User: The target is UPF0355 protein SE_2351 from Staphylococcus epidermidis: MAKITVVNNQDELYKVINQKKSEGYLETELAVISKSKLHLDDLHNSQISLMATSGSFSDRMSRLLTGEDGEETVLSRYDLTDNELEGYKQDILNDKMLVVANSDRSSHDEVEDNNAAYKEVDITHYAAESEGPKA
The starting antibody Fv, numbered sequentially along each chain, is: VH: QVQLVQSGAEVKKPGASVKVSCKAFGYTFTDYPLHWVRQAPGQGLEWVGWIVLKRGITNYAQKFQGRVTMTRDTSISTAYMELSRLRSDDTAVYYCARSQGYDLAMDIWGQGTMVTVSS VL: DIQMTQSPSSVSASVGDRVTIACRASESIYVLLNWYQQRPGKAPQLLIYAADELESGVPSRFSGSGSGTDFTLTINSLQPEDFATYYCQQDFKEPFTFGGGTKLEIK

In silico complex, binder last:
Amino acid sequence: MAKITVVNNQDELYKVINQKKSEGYLETELAVISKSKLHLDDLHNSQISLMATSGSFSDRMSRLLTGEDGEETVLSRYDLTDNELEGYKQDILNDKMLVVANSDRSSHDEVEDNNAAYKEVDITHYAAESEGPKA
Amino acid sequence: QVQLVQSGAEVKKPGASVKVSCKAFGYTFTDYPLHWVRQAPGQGLEWVGWIVLKRGITNYAQKFQGRVTMTRDTSISTAYMELSRLRSDDTAVYYCARSQGYDLAMDIWGQGTMVTVSS
Amino acid sequence: DIQMTQSPSSVSASVGDRVTIACRASESIYVLLNWYQQRPGKAPQLLIYAADELESGVPSRFSGSGSGTDFTLTINSLQPEDFATYYCQQDFKEPFTFGGGTKLEIK
């Protein structure tokens, strides 16, 4: 089950990331969800998954094909109630960030195959999107 | 009573290896990462590396890469640091230290283990 | 590697003085900065984490401040037991480097 923490700024973001590491989470088990791409070189060089909900190829394609917005597309992979989904969606739209910790997505030996399930929708690093139709 | 108790002082010759132990008491050993930090006589603190005890995942400072190995035996709540191909400039007190539960700051330290490397 | 620079390297002060120790990171570490006290012959002890959070059991005369690259440790009303060496340390990215230390001597 994913654990989601809402953070308001970059200092809180990194404090929560350190808290999750102290709890034993690997970087491959962490994700940061934000409205726009974060310009944080240290996150881009980490194994932490970075997901932007707007202005991305996934957001534009989702809106064209399904009518779902980028927040719903990104958040739909988590087992959230309707109230939780709406709450987190509003947090993202208000320029807050989410830190997601999920040990079920670990890159441990026997769960490596699980990581491949999100390549087209789950953008793990912004660098993977830099080649797309973001222009 | 939370504490970390380390193995006793060691005297080694250059080229040998040393293995320092660190036993945890009074808390759930695997819930907190463990750091190793050394201090040469009259010098400052130097981070050697850490182990995420829950997973056995390690990260070492570059200068120790290839010479240091950090392991644990969760059945006896004990962590180990082994440093190989010892040199005289590896003479130092070696500390183990626990990350606290809110961040990576080191809130509980072992008493230190003096390792002396001399010919 | 993130380099942590402490100043001064040593300071002499009297009981009751206010002492300020500086720590500078070679790049932004946000607020991920810890302070340790090491008394002679003893293991270090955590004083402050996350730049300004006082560890449980640490006297309130200790305080920390700063964000980004510049941080300070302040000791108000210096006591005899505060004679020690103080280290800053970043825990933003590995290796989690320490500053060179500031030795506080009592006049």

Reply: Every structure and outcome here is a computed view of the interface, not a laboratory measurement.

User: Is the first trial, VH valine 52 to serine, VH aspartate 103 to serine and VL phenylalanine 92 to tyrosine, likely to make the binder stickier?

Reply: No, it is predicted to be less sticky. Originally, VH Val52 rests against target Gly24, VL Phe92 against target Tyr14 and Asp42, and VH Asp103 only grazes the surface. The variant cannot be placed reliably, so no single substitution can be blamed.

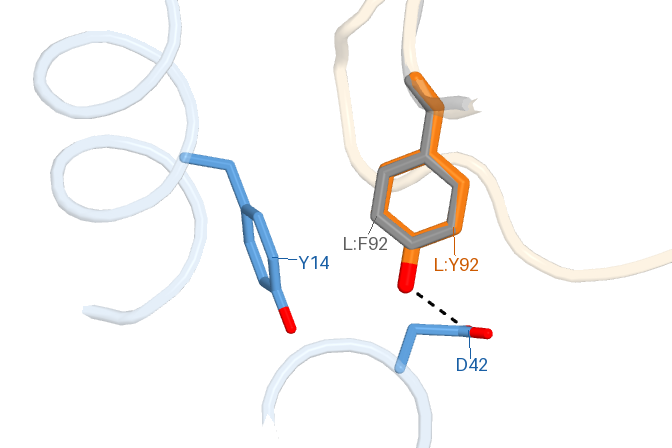
VL phenylalanine 92 (gray) to tyrosine (orange), with target Tyr14 and Asp42 (blue), the old binder overlaid on the new pose. Each close-up shows one of several predicted models, with close polar atoms joined by dashes; a bond that most other predictions lack is treated as absent in the text.

User: Is binding preserved, improved or reduced following VH proline 33, arginine 55 and tyrosine 102 each to histidine?

Reply: Reduced, in the prediction. VH Pro33 normally sits on target Ser22, VH Tyr102 brushes the same helix, and VH Arg55 forms a salt bridge with target Glu29. Mostly uncharged histidine would probably replace arginine poorly, but no dependable pose confirms this.

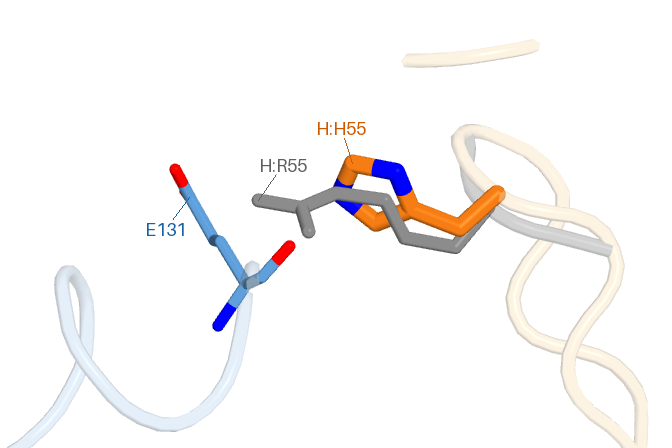
VH arginine 55 to histidine, with target Glu131, the old binder overlaid on the new pose.

User: Summarise the consequence of VH valine 52 to serine, VL alanine 50 to glutamate and VL glutamate 53 to phenylalanine.

Reply: Reduced predicted binding. The valine that covers target Gly24 is removed, and both VL positions start at the fringe of target Lys15. The new arrangement is too uncertain to explain the loss.

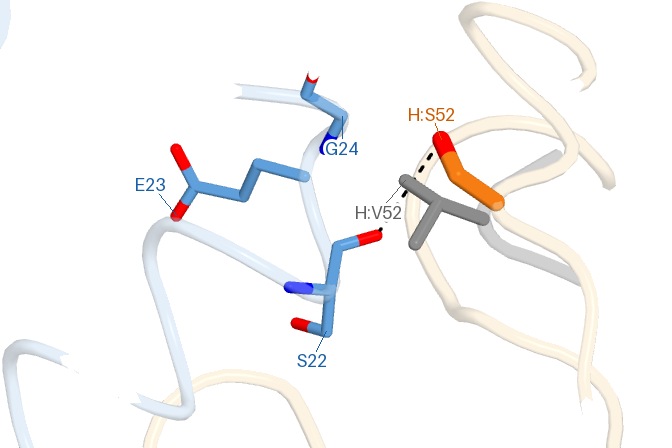
VH valine 52 to serine, with target Ser22, Glu23 and Gly24, the old binder overlaid on the new pose.

User: Is VH leucine 104 to threonine deleterious?

Reply: Yes, it is predicted to be. VH Leu104, in CDR-H3, lies against target Asn18 and Ser22. Shorter, more polar threonine probably fills that space less well, though its placement is unresolved.

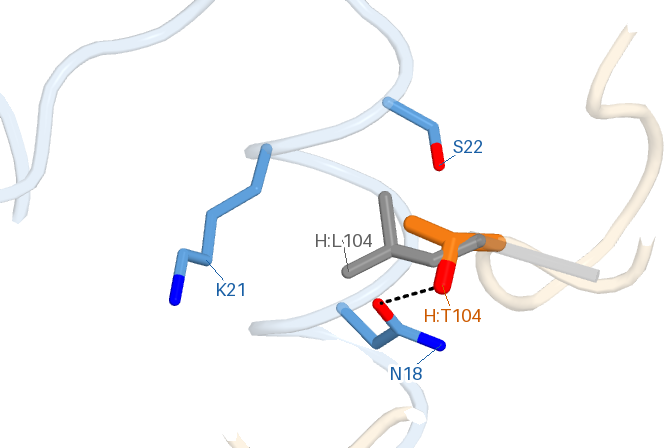
VH leucine 104 to threonine, with target Asn18, Lys21 and Ser22.

User: Are VH tyrosine 102 to threonine, VH aspartate 103 to leucine and VL lysine 93 to histidine likely to make it stickier?

Reply: Yes, it is modelled as stickier and becomes the best design so far. VH Leu103 nestles against target Lys15, Asn18 and Gln19, where aspartate made little contact, while VH Thr102 stays peripheral. VL Glu53 gains a salt bridge to target Lys15, but VL position 93 loses its bridge to target Asp42. This trial cannot apportion the credit.

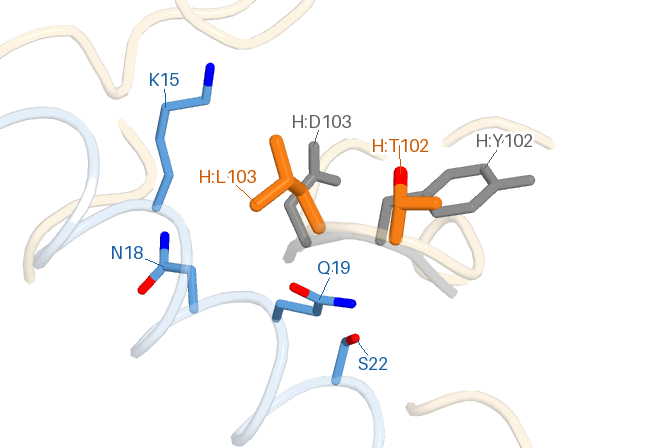
VH aspartate 103 to leucine and tyrosine 102 to threonine, with target Lys15, Asn18, Gln19 and Ser22.

User: How does binding fare following VH glycine 101 to glutamate, VH leucine 104 to glycine and VL aspartate 91 to serine?

Reply: Predicted binding falls sharply. Beforehand, VH Gly101 skims target Ser22, VH Leu104 covers target Asn18, Lys21 and Ser22, and VL Asp91 makes a backbone hydrogen bond to target Asn18. Removing the leucine may leave a gap, but no reliable pose emerges.

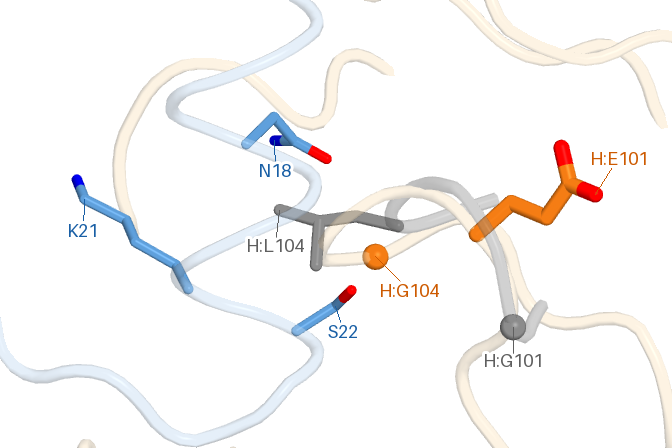
VH leucine 104 to glycine and glycine 101 to glutamate, with target Asn18, Lys21 and Ser22.

User: Summarise the consequence of VL histidine 93 to lysine.

Reply: Enhanced predicted binding, and this reversion is carried forward. Histidine has no stable partner, whereas lysine restores the salt bridge to target Asp42, probably through its reach and positive charge. The earlier gain therefore seems to come from the VH substitutions.

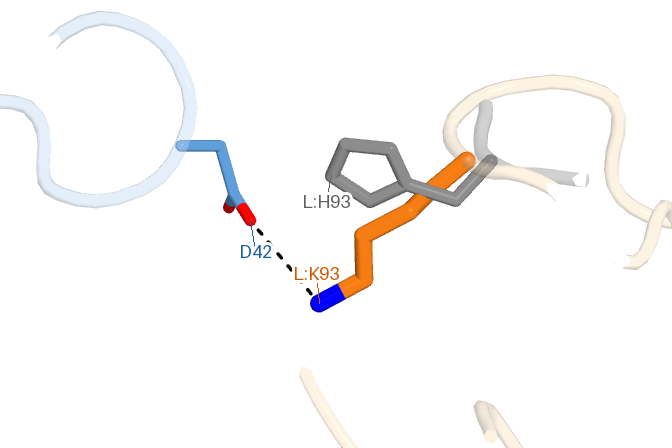
VL histidine 93 to lysine, with target Asp42.

User: Are VH tryptophan 50 to glutamate, VH threonine 102 to serine and VL tyrosine 30 to histidine deleterious?

Reply: Yes, as modelled. VL Tyr30 spreads over target Gln10, Asp11 and Tyr14; histidine keeps the Tyr14 packing and hydrogen-bonds to target Gln10, Tyr14 and Asp42. However, VL Lys93 loses its salt bridge and VL Leu32 leaves target Lys15, which may outweigh those bonds. Both VH positions make little contact before or after.

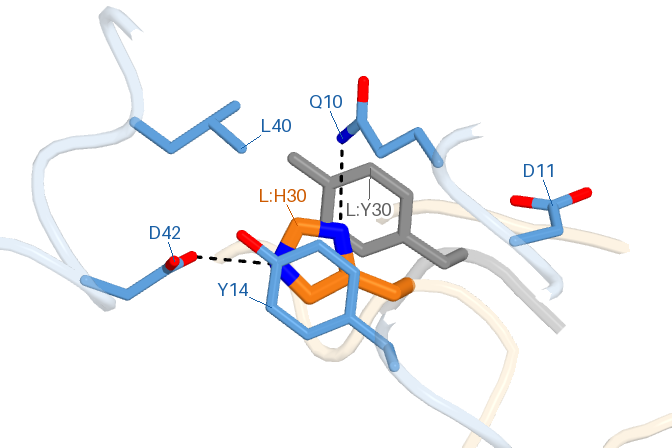
VL tyrosine 30 to histidine, with target Gln10, Asp11, Tyr14 and Asp42.

User: Is VH proline 33 to histidine, alone, likely to make it stickier?

Reply: No, predicted binding is about the same, so proline stays. Histidine keeps the contact with target Ser22 and adds a hydrogen bond to the backbone of target Lys21, but VH Leu103 slips off target Lys15. Gains and losses may cancel.

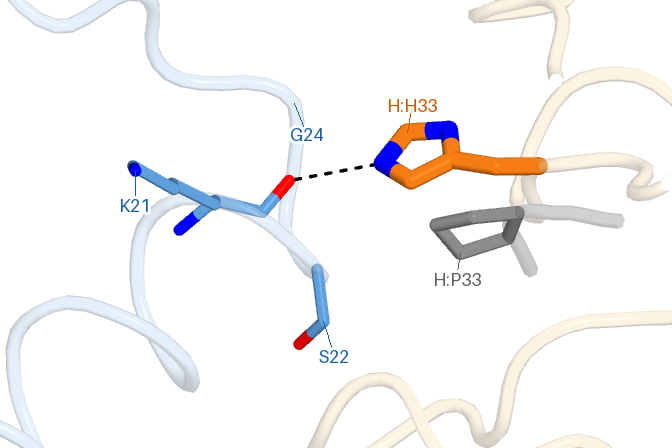
VH proline 33 to histidine, with target Lys21, Ser22 and Gly24.

User: Is binding preserved, improved or reduced following VH proline 33 to asparagine, VL valine 31 to glutamine and VL leucine 32 to tyrosine?

Reply: Greatly reduced, in the prediction. VL Val31 and Leu32 together fit along target Asp11, Tyr14, Lys15 and Asn18, while VH Pro33 meets target Ser22. Larger, more polar replacements may spoil that fit, though the pose is too uncertain to tell.

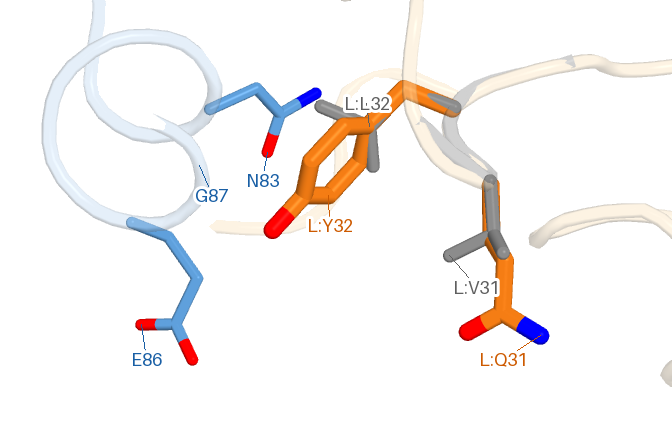
VL leucine 32 to tyrosine and valine 31 to glutamine, with target Asn83, Glu86 and Gly87, the old binder overlaid on the new pose.

User: Summarise the consequence of VH threonine 102 to tyrosine.

Reply: Reduced predicted binding. Either residue only grazes target Gln19 and Ser22, so direct contacts do not explain it. Elsewhere, VH Arg55 loses its packing with target Leu26 and VH Trp50 settles against target Lys21, suggesting an indirect shift.

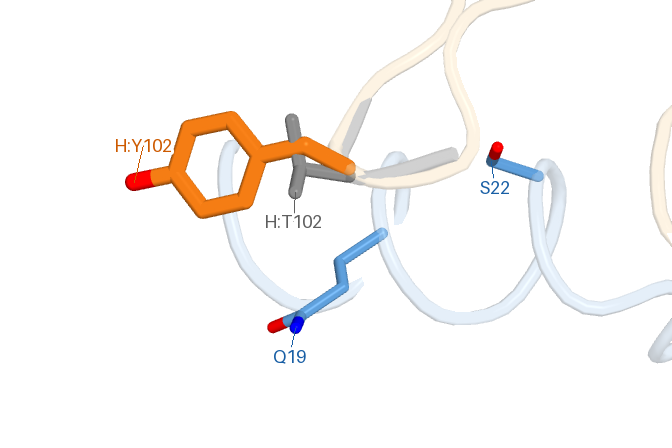
VH threonine 102 to tyrosine, with target Gln19 and Ser22.

User: Is VH proline 33 to alanine deleterious?

Reply: Yes, weaker binding is expected. Alanine scarcely reaches target Ser22, and VH Leu103 and Leu104 lose some packing, although VH Trp50 gains some. Since histidine is tolerated, this position probably needs enough bulk to meet that serine.

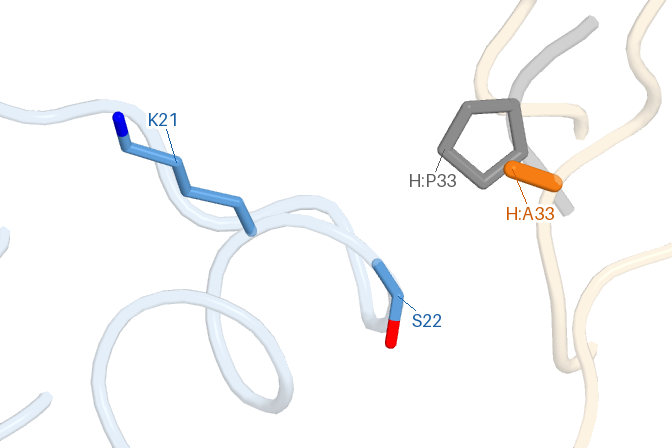
VH proline 33 to alanine, with target Lys21 and Ser22.

User: Are VH threonine 102 to tyrosine, VH leucine 103 to glycine and VL valine 31 to glycine likely to make it stickier?

Reply: No, it is predicted to be far less sticky. The glycines give up packing along the target helix from Asp11 to Gln19, and VL Glu53 loses its salt bridge. New contacts, including VH Tyr102 against target Gln19 and a backbone hydrogen bond from VL Gly31 to target Asp11, apparently cannot compensate. Glycine may also loosen both loops.

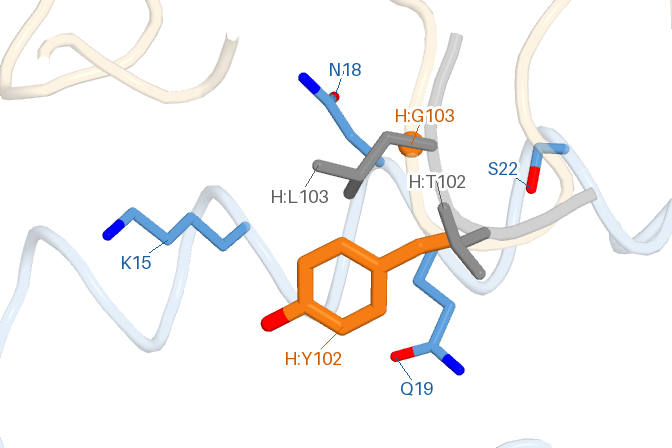
VH leucine 103 to glycine and threonine 102 to tyrosine, with target Lys15, Asn18, Gln19 and Ser22.

User: How does binding fare following VL leucine 32 to phenylalanine, aspartate 91 to leucine and phenylalanine 92 to histidine?

Reply: Predicted binding drops steeply. In the best design so far, VL Leu32 and Phe92 both press against target Tyr14, and VL Asp91 hydrogen-bonds to target Asn18. Reshaping this patch plausibly disrupts it, but there is no trustworthy pose to inspect.

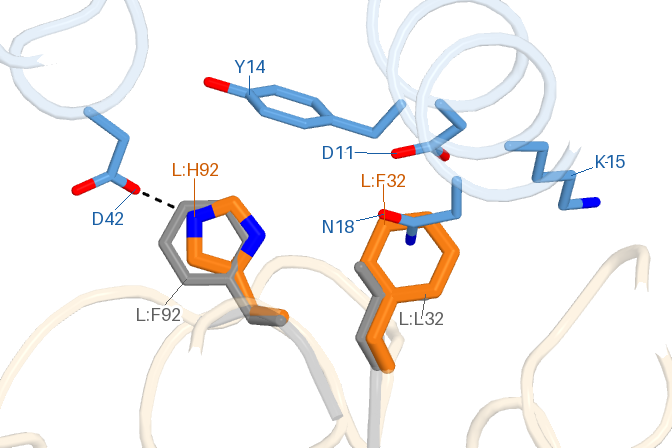
VL leucine 32 to phenylalanine and phenylalanine 92 to histidine, with target Tyr14, Lys15, Asn18 and Asp42, the old binder overlaid on the new pose.

User: Summarise the consequence of VH valine 52 to glutamine, VH glycine 101 to asparagine and VL lysine 93 to threonine.

Reply: Reduced predicted binding. VH Gln52 still meets target Gly24 and VH Asn101 still skims target Ser22, but VL Thr93 loses the bridge to target Asp42. That loss probably contributes, as may reduced packing by VH Leu103, despite a new salt bridge from VL Glu94 to target Lys21.

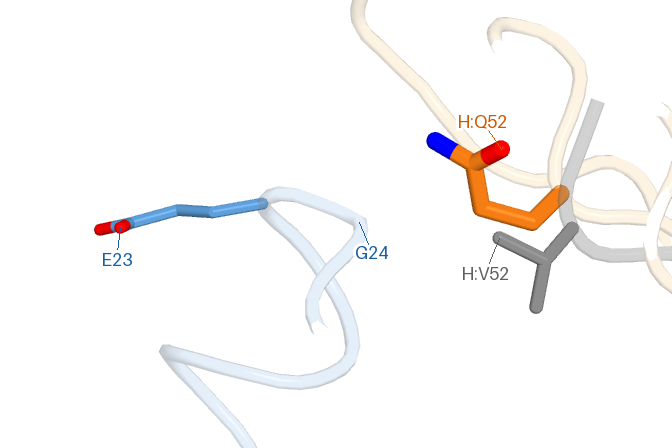
VH valine 52 to glutamine, with target Glu23 and Gly24.

User: Is VH threonine 102 to glutamate deleterious?

Reply: Yes, as modelled. Its own contact with target Gln19 and Ser22 remains faint, but VH Leu103 loses packing with target Asn18 and Gln19, and VH Leu104 with target Lys21. Compact threonine may seat the loop better than glutamate or tyrosine does.

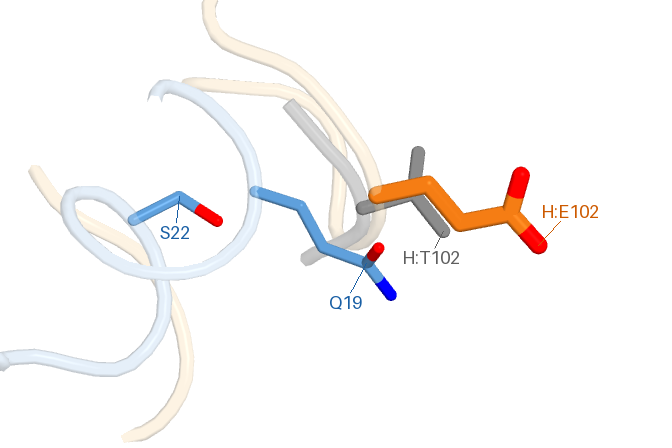
VH threonine 102 to glutamate, with target Gln19 and Ser22.

User: Is VH leucine 103 to serine likely to make it stickier?

Reply: Yes, it is predicted to be stickier, and serine is kept. It gives up leucine's packing with target Lys15, Asn18 and Gln19 and merely brushes target Ser22, so the contacts do not explain the gain. A small polar residue may simply suit these polar surroundings.

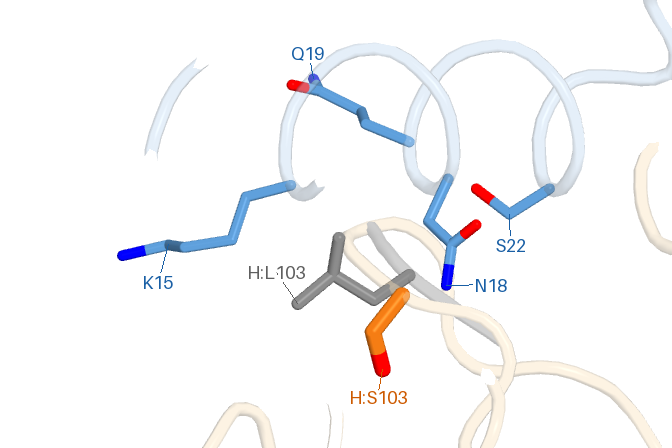
VH leucine 103 to serine, with target Lys15, Asn18, Gln19 and Ser22.

User: Which design is best overall, and what does this target want?

Reply: The best carries VH tyrosine 102 to threonine and VH aspartate 103 to serine: VH: QVQLVQSGAEVKKPGASVKVSCKAFGYTFTDYPLHWVRQAPGQGLEWVGWIVLKRGITNYAQKFQGRVTMTRDTSISTAYMELSRLRSDDTAVYYCARSQGTSLAMDIWGQGTMVTVSS VL: DIQMTQSPSSVSASVGDRVTIACRASESIYVLLNWYQQRPGKAPQLLIYAADELESGVPSRFSGSGSGTDFTLTINSLQPEDFATYYCQQDFKEPFTFGGGTKLEIK

Its predicted binding is far better than the starting design's, with moderate confidence in the interface.

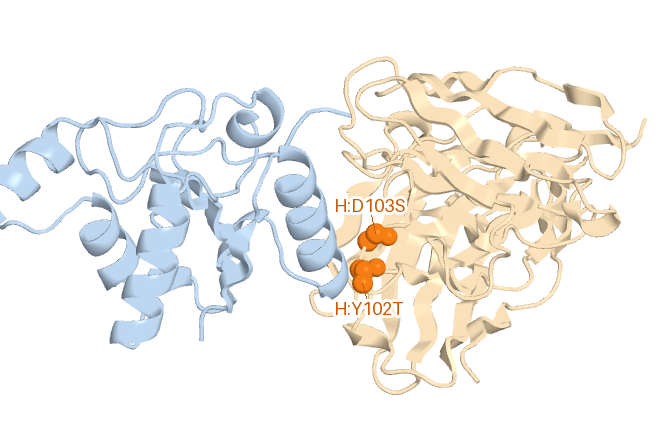
The final complex, target pale blue and binder pale orange, with the changed side chains, VH Thr102 and Ser103, as orange spheres.

The predictions favor nonpolar packing along the target helix from Gln10 to Ser22: aromatic VL Tyr30 and Phe92 around target Tyr14, aliphatic VL Val31 and Leu32 at target Lys15, VH Leu104 across target Asn18, Lys21 and Ser22, and proline or histidine at VH position 33. Beyond the helix, VH Val52 and Ile57 cover the target loop at Gly24 and Leu26.

They also favor a positive VL Lys93 opposite target Asp42. Salt bridges from VH Arg55 to target Glu29 and VL Glu53 to target Lys15 accompany it, though these, like most packing positions, are never tested alone. At VH positions 102 and 103, small, uncharged hydroxyl side chains do best.

The predictions argue against shrinking VH Pro33 or Leu104, placing tyrosine or glutamate at VH position 102, removing the charge of VL Lys93, or replacing several helix-facing packing residues at once.